Biochemist: The starting design is an 85-residue minibinder against a DUF6985 domain-containing protein from an uncultured Acetatifactor species.

The target, possibly one domain of that protein: MKKETEIGILEFIEGKYGSDFLGKACIQLFSHNYEIRVRFDVSGKGPESLTDEMVKAAKACLEMFTGSTDELEMKIKEYYDRSVVPIIEDRNEYIEIDSIAQLAQMMIPKELYVTSFSAGLYFEYDWDDEKGFGIRLDRKGNIIKMGTGGVVY

The binder: MKELKAILDAFVDRLHKQKKKVGAEEKAEIDQVIRNSNSNFRVLEELASEPGTDEKEIEEKYKDLLKKIEEYRKDFLGGDDLLLQ

Co-folded model of the target and the binder:
């Protein structure tokens, strides 16, 4: 099943443990282009659970990439320095990251995840391949917090 | 709520470790379970934070989530190991 929306074509996916609408978007971050998944949680009532508000929230979040991303990238670097480096140093795995370009090589944005009450941006992350990195967003695209992928899902 | 969060976090940690041992189809199913479990917990958090919320409704949803976690544990982790941790 496919549905046309203001952010593109979404496909309904019914799984054993949940249901989603799944789409794609292209974003630019760290001076690189990425294709990411856009996933909507519709596990409650299936395809009827997708609302215009959820789609508008996804669009608002994607708009964070239509202008300069310098401030976002600096906030991600600040999180890395404050919250990741101390853990890595304890493991003798520390790699000094002096620039945003070096940080970009460790992180790949993969998915924007949208529910009826929140949104989040998920990244694969070289230093935590179990949980990844996540940015929790409100439905207007404002950053609420950063953490592991658990803040998204 | 703190107790349920601890149970959920331990369960999710076990699922992340299990993902390393399984194929792509089961990885996708585990991801659905993680998303569903966290979403259900966040609904509980939202209800518990609202003034005047019916405590019986909260308790029913609490028990429902615990029951789902147990069922998912059987599906992916081979039993009730969380009681031994």
């Amino acid at each position: 099943m496919k549905k046309e929306t203001e952010i593109g074509i979404l496909e309904f996916i019914e799984g054993k443990y949940g249901s989603d609408f799944l789409g794609k978007a292209c974003i630019q971050l760290f001076s690189h282009n990425y294709e990411i998944r856009v996933r909507f949680d519709v596990s409650g009532k299936g395809p009827e659970s997708l609302t215009d508000e959820m789609v508008k929230a996804a669009k608002a979040c994607l708009e964070m990439f239509t202008g300069s991303t310098d401030e976002l990238e600096m906030k991600i670097k600040e999180y890395y320095d404050r919250s990741v480096v101390p853990i890595i140093e304890d493991r003798n795995e520390y790699i000094e990251i002096d620039s945003i370009a070096q940080l970009a090589q460790m992180m790949i944005p993969k998915e924007l995840y949208v529910t009826s009450f929140s949104a989040g941006l998920y990244f694969e992350y070289d230093w935590d391949d179990e949980k990844g990195f996540g940015i929790r967003l409100d439905r207007k695209g404002n950053i609420i917090k950063m953490g592991t992928g658990g803040v998204v899902y | 709520m703190k107790e349920l969060k601890a149970i959920l976090d331990a369960f999710v940690d076990r699922l992340h470790k299990q993902k390393k041992k399984v194929g792509a189809e089961e990885k996708a199913e585990i991801d659905q379970v993680i998303r569903n479990s966290n979403s259900n917990f966040r609904v509980l958090e939202e209800l518990a934070s609202e003034p005047g919320t019916d405590e019986k409704e909260i308790e029913e949803k609490y028990k429902d989530l615990l029951k789902k976690i147990e069922e998912y544990r059987k599906d992916f982790l081979g039993g009730d190991d969380l009681l031994l941790q």

How does it sit?

Structural biologist: All structures and outcomes here are model predictions, so experiments might show something different. Binder helix 1 meets target Glu130 and Lys131, while helices 2 and 3 gather around Tyr17 in a target loop. Helix 2 also reaches the target's strands and its terminal Tyr153.

Biochemist: The first round makes Glu29Ala, Val33Asn and Arg35Pro in the binder. Glu29 and Val33 touch target Tyr17; Arg35 forms a salt bridge with target Asp20 and lies against target Arg39, Tyr113 and Tyr153. What happens?

Structural biologist: Predicted binding is greatly reduced, and no reliable pose emerges. Proline cannot form the salt bridge and probably distorts helix 2, though the other replacements may contribute.

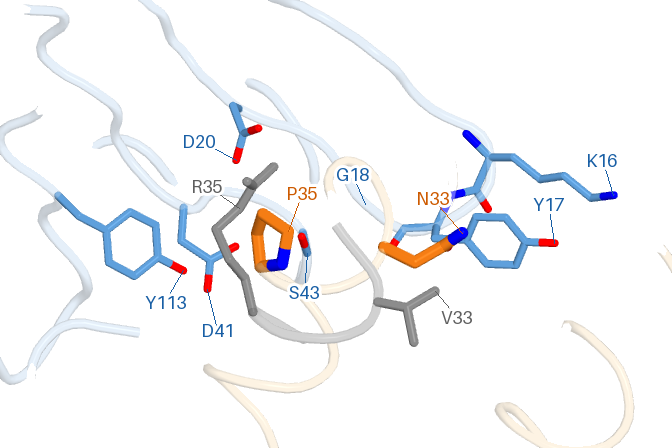
Arg35Pro and Val33Asn overlaid on the parent pose near target Tyr17, Asp20 and Tyr113, with old side chains gray, new ones orange and target residues blue. The close-ups each come from a single predicted structure, whose polar contacts are dashed; the text counts only contacts that most of the models share.

Biochemist: What about Arg35Ala, Asp75Gly and Phe76Trp? Arg35 pairs with target Asp20, while Asp75 hydrogen-bonds to target Tyr17 and Phe76 leans on it.

Structural biologist: This scores far below the parent sequence, the best design so far, and its placement is uncertain. Removing polar contacts from two helices together may be too costly.

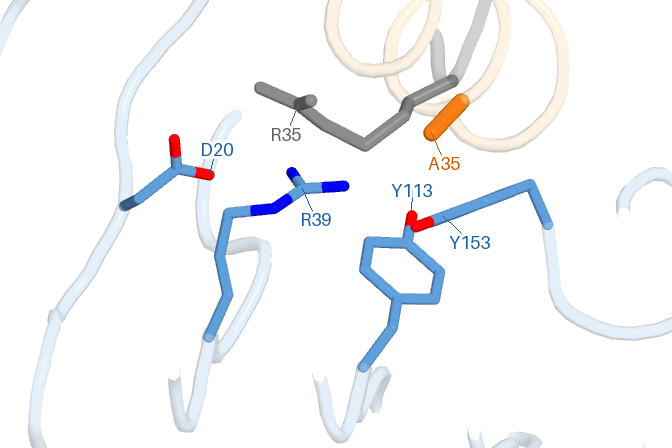
Arg35Ala beside target Asp20, Arg39, Tyr113 and Tyr153.

Biochemist: Next come Glu29Arg and Arg42Glu. Glu29 touches target Tyr17; Arg42 sits by target Phe117 and Arg136, hydrogen-bonding to the backbone of Gly150, Val152 and Tyr153.

Structural biologist: The variant is predicted to bind much worse, with no dependable pose. Glutamate cannot donate hydrogen bonds as arginine does, which may release the target's tail.

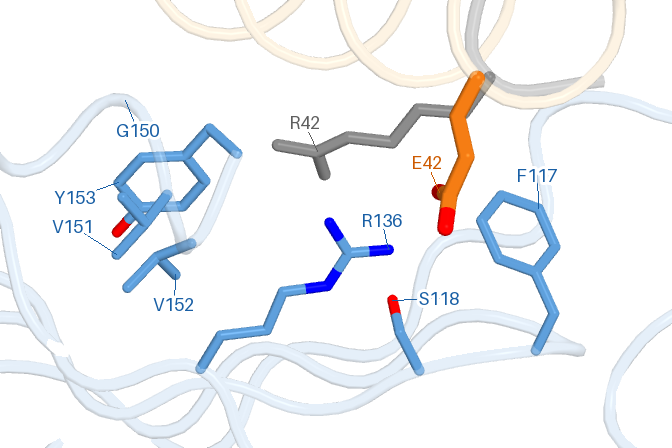
Arg42Glu overlaid on the parent pose near target Phe117, Arg136 and Tyr153.

Biochemist: And Arg35Lys with Tyr72Asn, where the old residues contact target Asp20 and Tyr17, respectively?

Structural biologist: It underperforms heavily in silico and cannot be placed reliably. Lysine keeps the charge, so arginine's shape, the aromatic ring at binder position 72, or both probably matter.

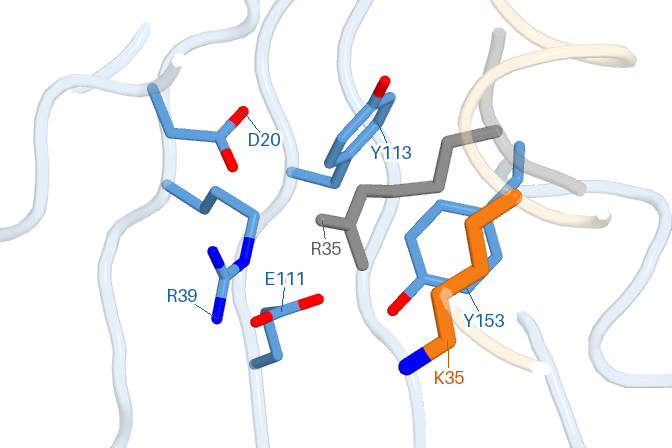
Arg35Lys among target Asp20, Arg39, Tyr113 and Tyr153.

Biochemist: Glu29Asp and Arg42Ile change a neighbor of target Tyr17 and the residue bonded to the target's tail. How do they fare?

Structural biologist: Predicted binding is reduced. Asp29 still touches Tyr17, but Ile42 only grazes target Arg136. The missing backbone hydrogen bonds are the likelier cause.

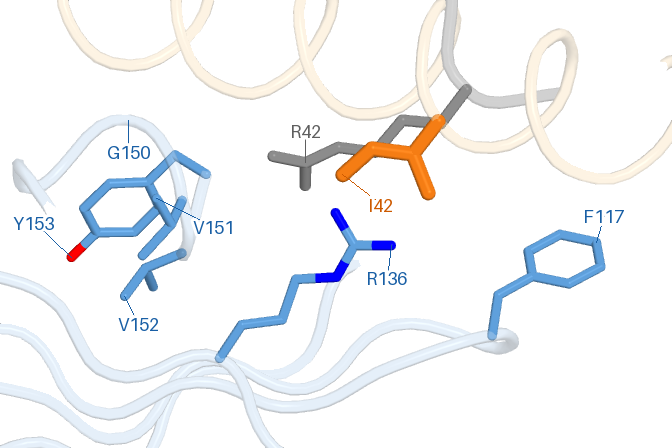
Arg42Ile near target Phe117, Arg136, Gly150 and Tyr153.

Biochemist: Glu29Leu, Asp75Asn and Phe76Met all replace residues contacting target Tyr17. What follows?

Structural biologist: The design scores far below the parent sequence and lacks a trustworthy pose. Changing several sides of the tyrosine's cradle may loosen it, but no single replacement can be blamed.

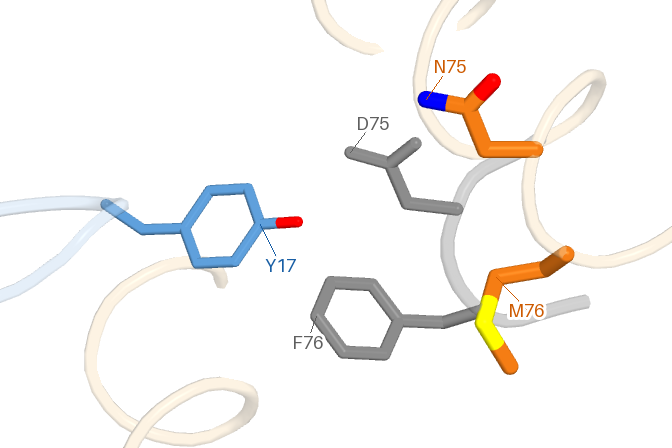
Asp75Asn and Phe76Met overlaid on the parent pose beside target Tyr17.

Biochemist: How about Ser39Met with Arg42Glu? Ser39 just brushes target Asp41 and Phe117, while Arg42 holds the target's tail.

Structural biologist: Predicted binding is sharply reduced, leaving the pose unclear. Both rounds containing Arg42Glu go this way, suggesting that an acid suits the site poorly, although neither isolates it.

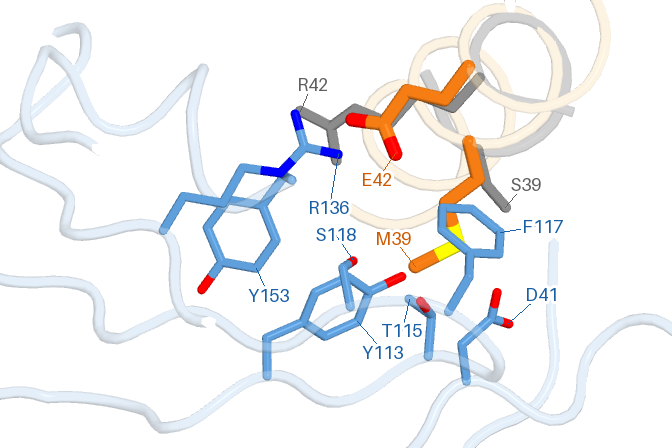
Arg42Glu and Ser39Met overlaid on the parent pose near target Asp41, Phe117 and Arg136.

Biochemist: Then Lys17Glu and Gln32Trp. Binder Lys17 hardly reaches target Glu130; Gln32 rests on target Tyr17 and Gly18, hydrogen-bonding to their backbone.

Structural biologist: This is predicted to bind worse. Glu17 has no lasting contact, Trp32 spreads over target Ile13 and Tyr17 through Asp20, and binder Asn36 bonds to Tyr17's backbone. The broader packing may not repay Gln32's lost bonds, or the new acid may be unwelcome near Glu130.

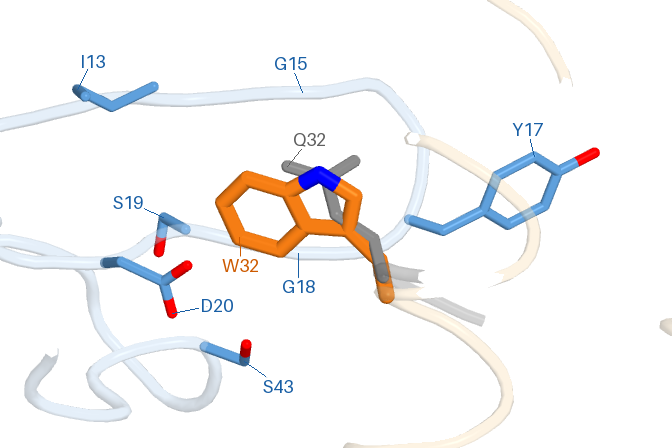
Gln32Trp beside target Ile13, Tyr17, Gly18 and Asp20.

Biochemist: What of Asp75Ile and Phe76Leu, replacing a hydrogen-bond partner and a packing partner of target Tyr17?

Structural biologist: Predicted binding is essentially unchanged, so the parent sequence stays. Leu76 lies against Tyr17, and Ile75 skims it. Binder Gln32 gains a backbone bond to target Lys16, while Arg42 loses its bond to target Gly150. Neither Asp75's hydrogen bond nor Phe76's ring seems essential.

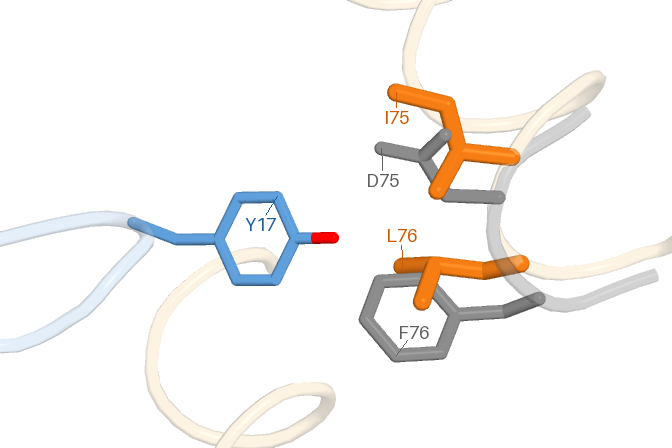
Phe76Leu and Asp75Ile beside target Tyr17.

Biochemist: Now His16Tyr and Ser39Arg. His16 lies against target Glu130 and Lys131, bonding to Glu130's backbone; Ser39 scarcely meets target Asp41 and Phe117.

Structural biologist: The pair outperforms in silico and becomes the parent sequence. Tyr16 keeps the packing, while binder Arg39 reaches Phe117 and forms a salt bridge with Asp41. Binder Asn36 gains a bond to the target backbone, as positions 16, 32, 38 and 42 each lose one. The new charge pair plausibly helps, though Tyr16 may share the credit.

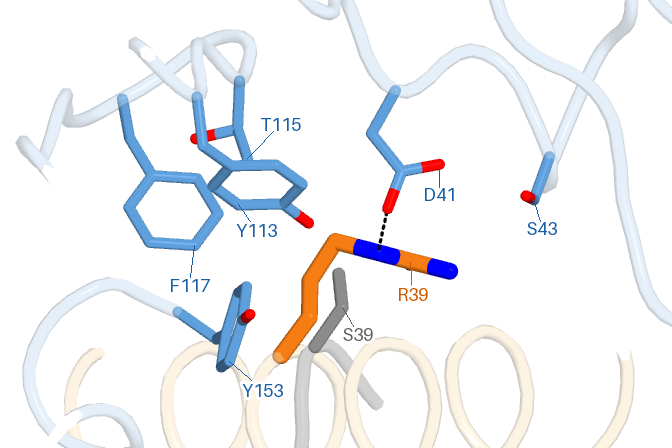
Ser39Arg near target Asp41, Tyr113 and Phe117.

Biochemist: From there, what do Tyr16Arg and Gln32Ala do? Tyr16 covers target Glu130 and Lys131, and Gln32 touches target Tyr17 and Gly18.

Structural biologist: They score far below the parent sequence. Arg16 touches only Lys131, and Ala32 hardly reaches Tyr17. Binder Asp13 loses its salt bridge to Lys131, and Asn36 its backbone bond. Both patches probably loosen, one through charge repulsion and the other through lost packing.

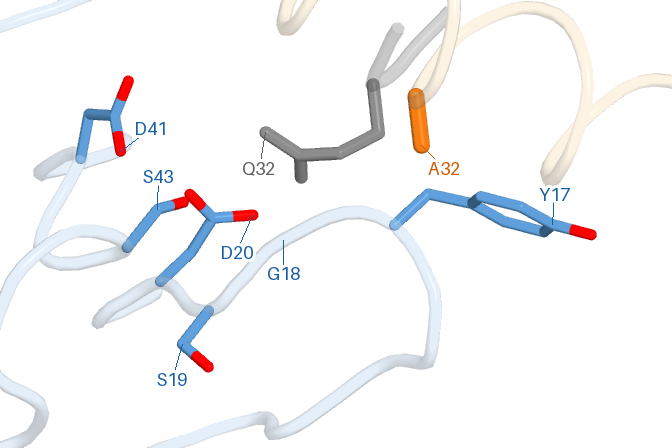
Gln32Ala near target Tyr17, Gly18 and Asp20.

Biochemist: Consider Asn36Arg, Arg39Asp and Phe76Ile. Asn36 and Phe76 contact target Tyr17, and binder Arg39 pairs with target Asp41.

Structural biologist: That combination is predicted to bind worse. Arg36 hydrogen-bonds to target Ser43, Asp39 to target Tyr113, and Ile76 still meets Tyr17, although binder Asp75 loses its bond there. Asp39 also puts a negative charge beside Asp41, likely turning attraction into repulsion.

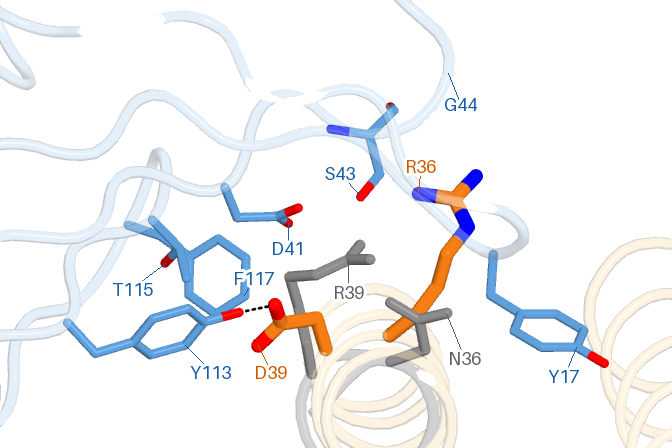
Arg39Asp and Asn36Arg near target Tyr17, Asp41, Ser43 and Tyr113.

Biochemist: And Gln32Asn with Arg42Asn? Gln32 touches target Tyr17 and Gly18; Arg42 now lies against target Phe117 and the similarly charged Arg136.

Structural biologist: Predicted binding is improved, and both carry forward. Asn32 keeps the loop contacts, and binder Glu29 gains others with target Gly15 and Lys16. Asn42 bonds to target Gly150's backbone and touches Tyr153. It may help by donating a hydrogen bond, unlike isoleucine or glutamate, without repelling Arg136, but its effect is not isolated.

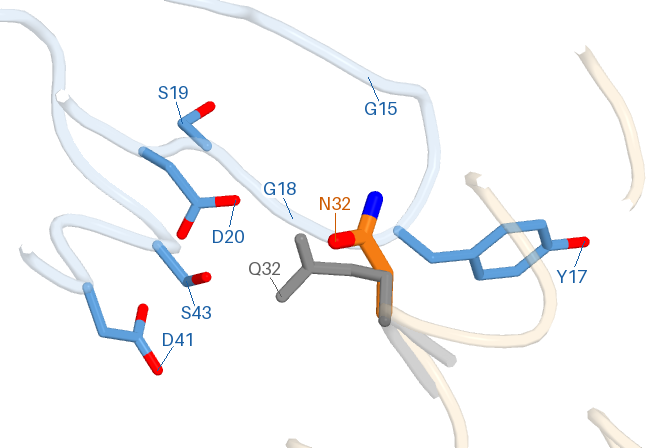
Gln32Asn beside target Gly15, Tyr17 and Gly18.

Biochemist: Next are Tyr16Arg, Asn32Met and Asn42Ile, at positions facing target Glu130 and Lys131, the Tyr17 loop, and Gly150 and Tyr153, respectively.

Structural biologist: The variant underperforms severely in silico, with no credible pose. Arg16 and Ile42 both appear in earlier setbacks, so repulsion from Lys131 and a lost backbone bond are reasonable suspects.

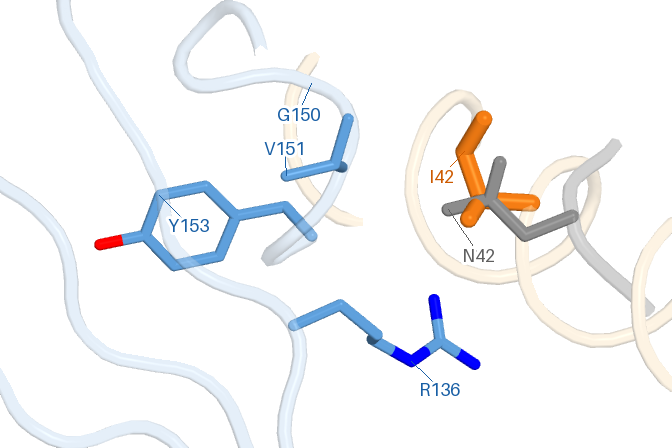
Asn42Ile near target Arg136, Gly150 and Tyr153.

Biochemist: What about Asn32Gln and Asn38Tyr? Asn32 rests on target Tyr17 and Gly18, and Asn38 on target Gly150 and Tyr153.

Structural biologist: They score about level with the parent sequence and are not kept. Both new residues retain those partners, while binder Glu29 loses target Gly15 and Lys16. The extra bulk appears tolerated without adding anything.

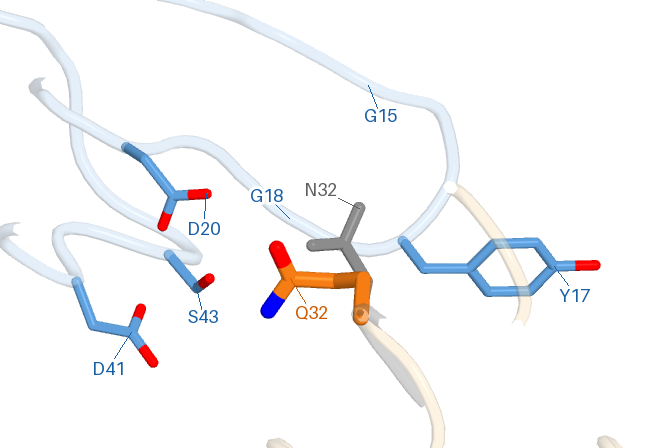
Asn32Gln near target Gly15, Tyr17 and Gly18.

Biochemist: Then Glu29Asn, Glu55Pro and Phe76Leu. Glu29 lies along target Gly15 to Tyr17, making backbone hydrogen bonds; Glu55 has no stable target contact; Phe76 touches Tyr17.

Structural biologist: This is predicted to bind better and becomes the parent sequence. Asn29 and Leu76 touch Tyr17, Pro55 stays off the interface, and Glu29's backbone bonds disappear. The contacts do not explain the gain.

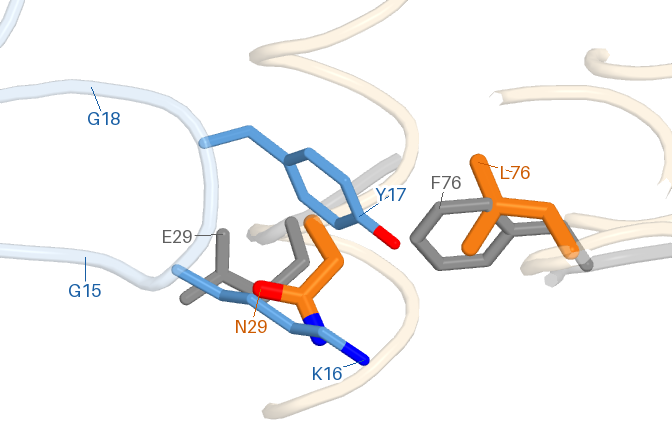
Glu29Asn and Phe76Leu beside target Gly15, Lys16 and Tyr17.

Biochemist: How do Asn32Gln and Asp64Glu compare? Asn32 now touches only target Tyr17, and Asp64 has no regular partner on the target.

Structural biologist: Predicted binding is about unchanged, and neither is retained. Gln32 adds contact with target Gly18, Glu64 stays unengaged, and binder Glu46 loses a salt bridge to target Arg136. These shifts may offset each other.

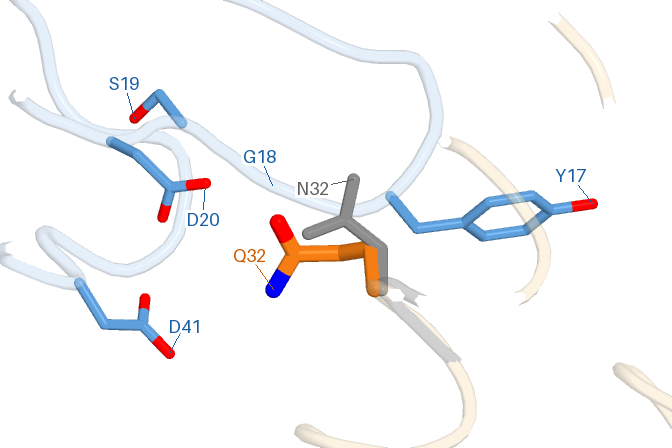
Asn32Gln near target Tyr17, Gly18 and Ser19.

Biochemist: Take Val33Trp, Arg35Ala and Arg39Asn. Val33 touches target Tyr17; the binder arginines pair with target Asp20 and Asp41, respectively, and both contact target Tyr113 and Tyr153.

Structural biologist: The design scores far below the parent sequence, and its pose is unresolved. Losing both salt bridges is a likely cause, though tryptophan might also crowd Tyr17.

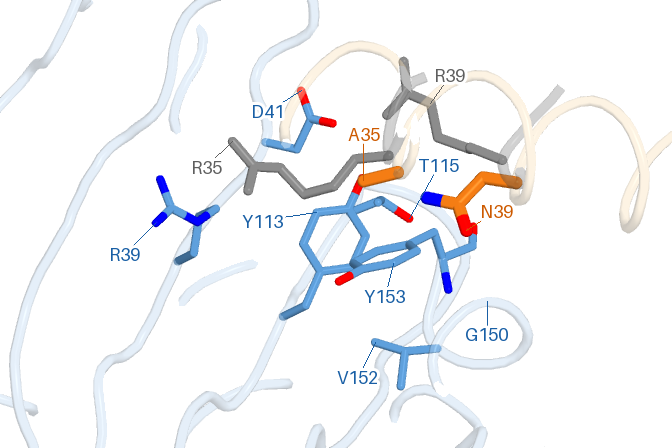
Arg39Asn and Arg35Ala overlaid on the parent pose near target Asp41, Tyr113 and Tyr153.

Biochemist: And Asn32Gln with Val43Arg? Asn32 meets target Tyr17, while Val43 has no persistent target contact.

Structural biologist: It roughly matches the parent sequence in silico and is not kept. Gln32 touches target Tyr17 and Gly18, and Arg43 reaches target Phe117. Extra contact alone apparently offers little here.

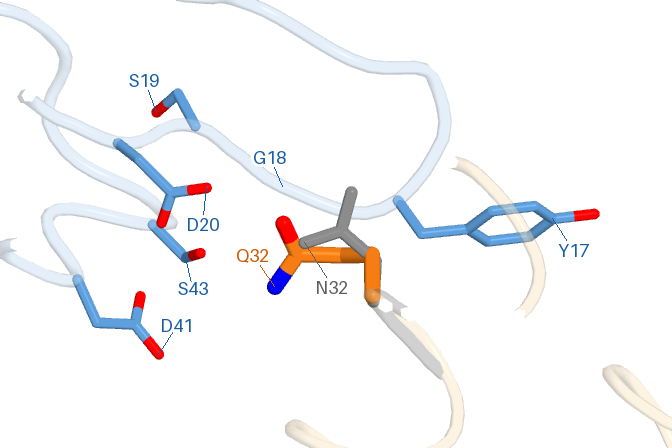
Asn32Gln beside target Tyr17, Gly18 and Asp20.

Biochemist: Which design is best overall?

Structural biologist: The one carrying His16Tyr, Glu29Asn, Gln32Asn, Ser39Arg, Arg42Asn, Glu55Pro and Phe76Leu. It is predicted to bind far better than the starting design, with a confidently modelled interface.

Its sequence: MKELKAILDAFVDRLYKQKKKVGAEEKANIDNVIRNSNRNFNVLEELASEPGTDPKEIEEKYKDLLKKIEEYRKDLLGGDDLLLQ

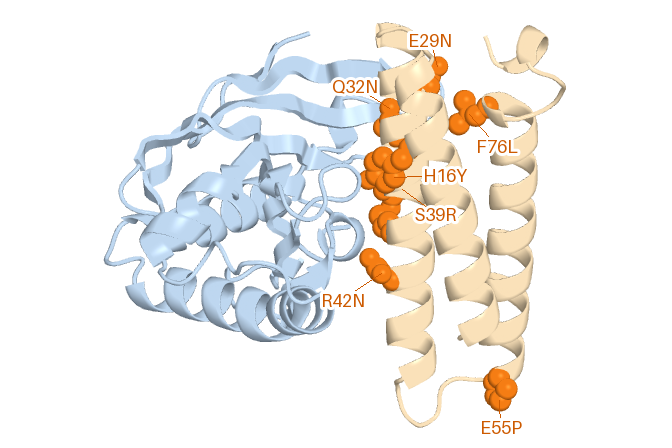
The whole final complex, with the target pale blue, the binder pale orange and side chains that differ from the start as orange spheres.

Biochemist: So what does this target want from a binder?

Structural biologist: The predictions favor a helix 2 with arginines at 35 and 39, pairing with target Asp20 and Asp41 beside Tyr113 and Tyr153. At binder position 42 they favor a hydrogen-bond donor for the target's tail, with neutral asparagine in the best design. Nearby, binder Asn38 touches that tail, and Glu45 and Glu46 pair with target Lys145 and Arg136.

Target Tyr17 is cradled by binder Asn29, Asn32, Val33, Tyr72 and Leu76, with hydrogen bonds from Asn36 and Asp75. Either asparagine or glutamine suits position 32, and leucine or phenylalanine suits 76. On binder helix 1, Asp13 and Lys20 complement target Lys131 and Glu130, with a ring at 16 lying across both.

The predictions disfavor designs that replace Arg35, put acids at 39 or 42, or carry isoleucine at 42, arginine at 16, or alanine or tryptophan at 32. Because every round combines replacements, each of these preferences remains an inference.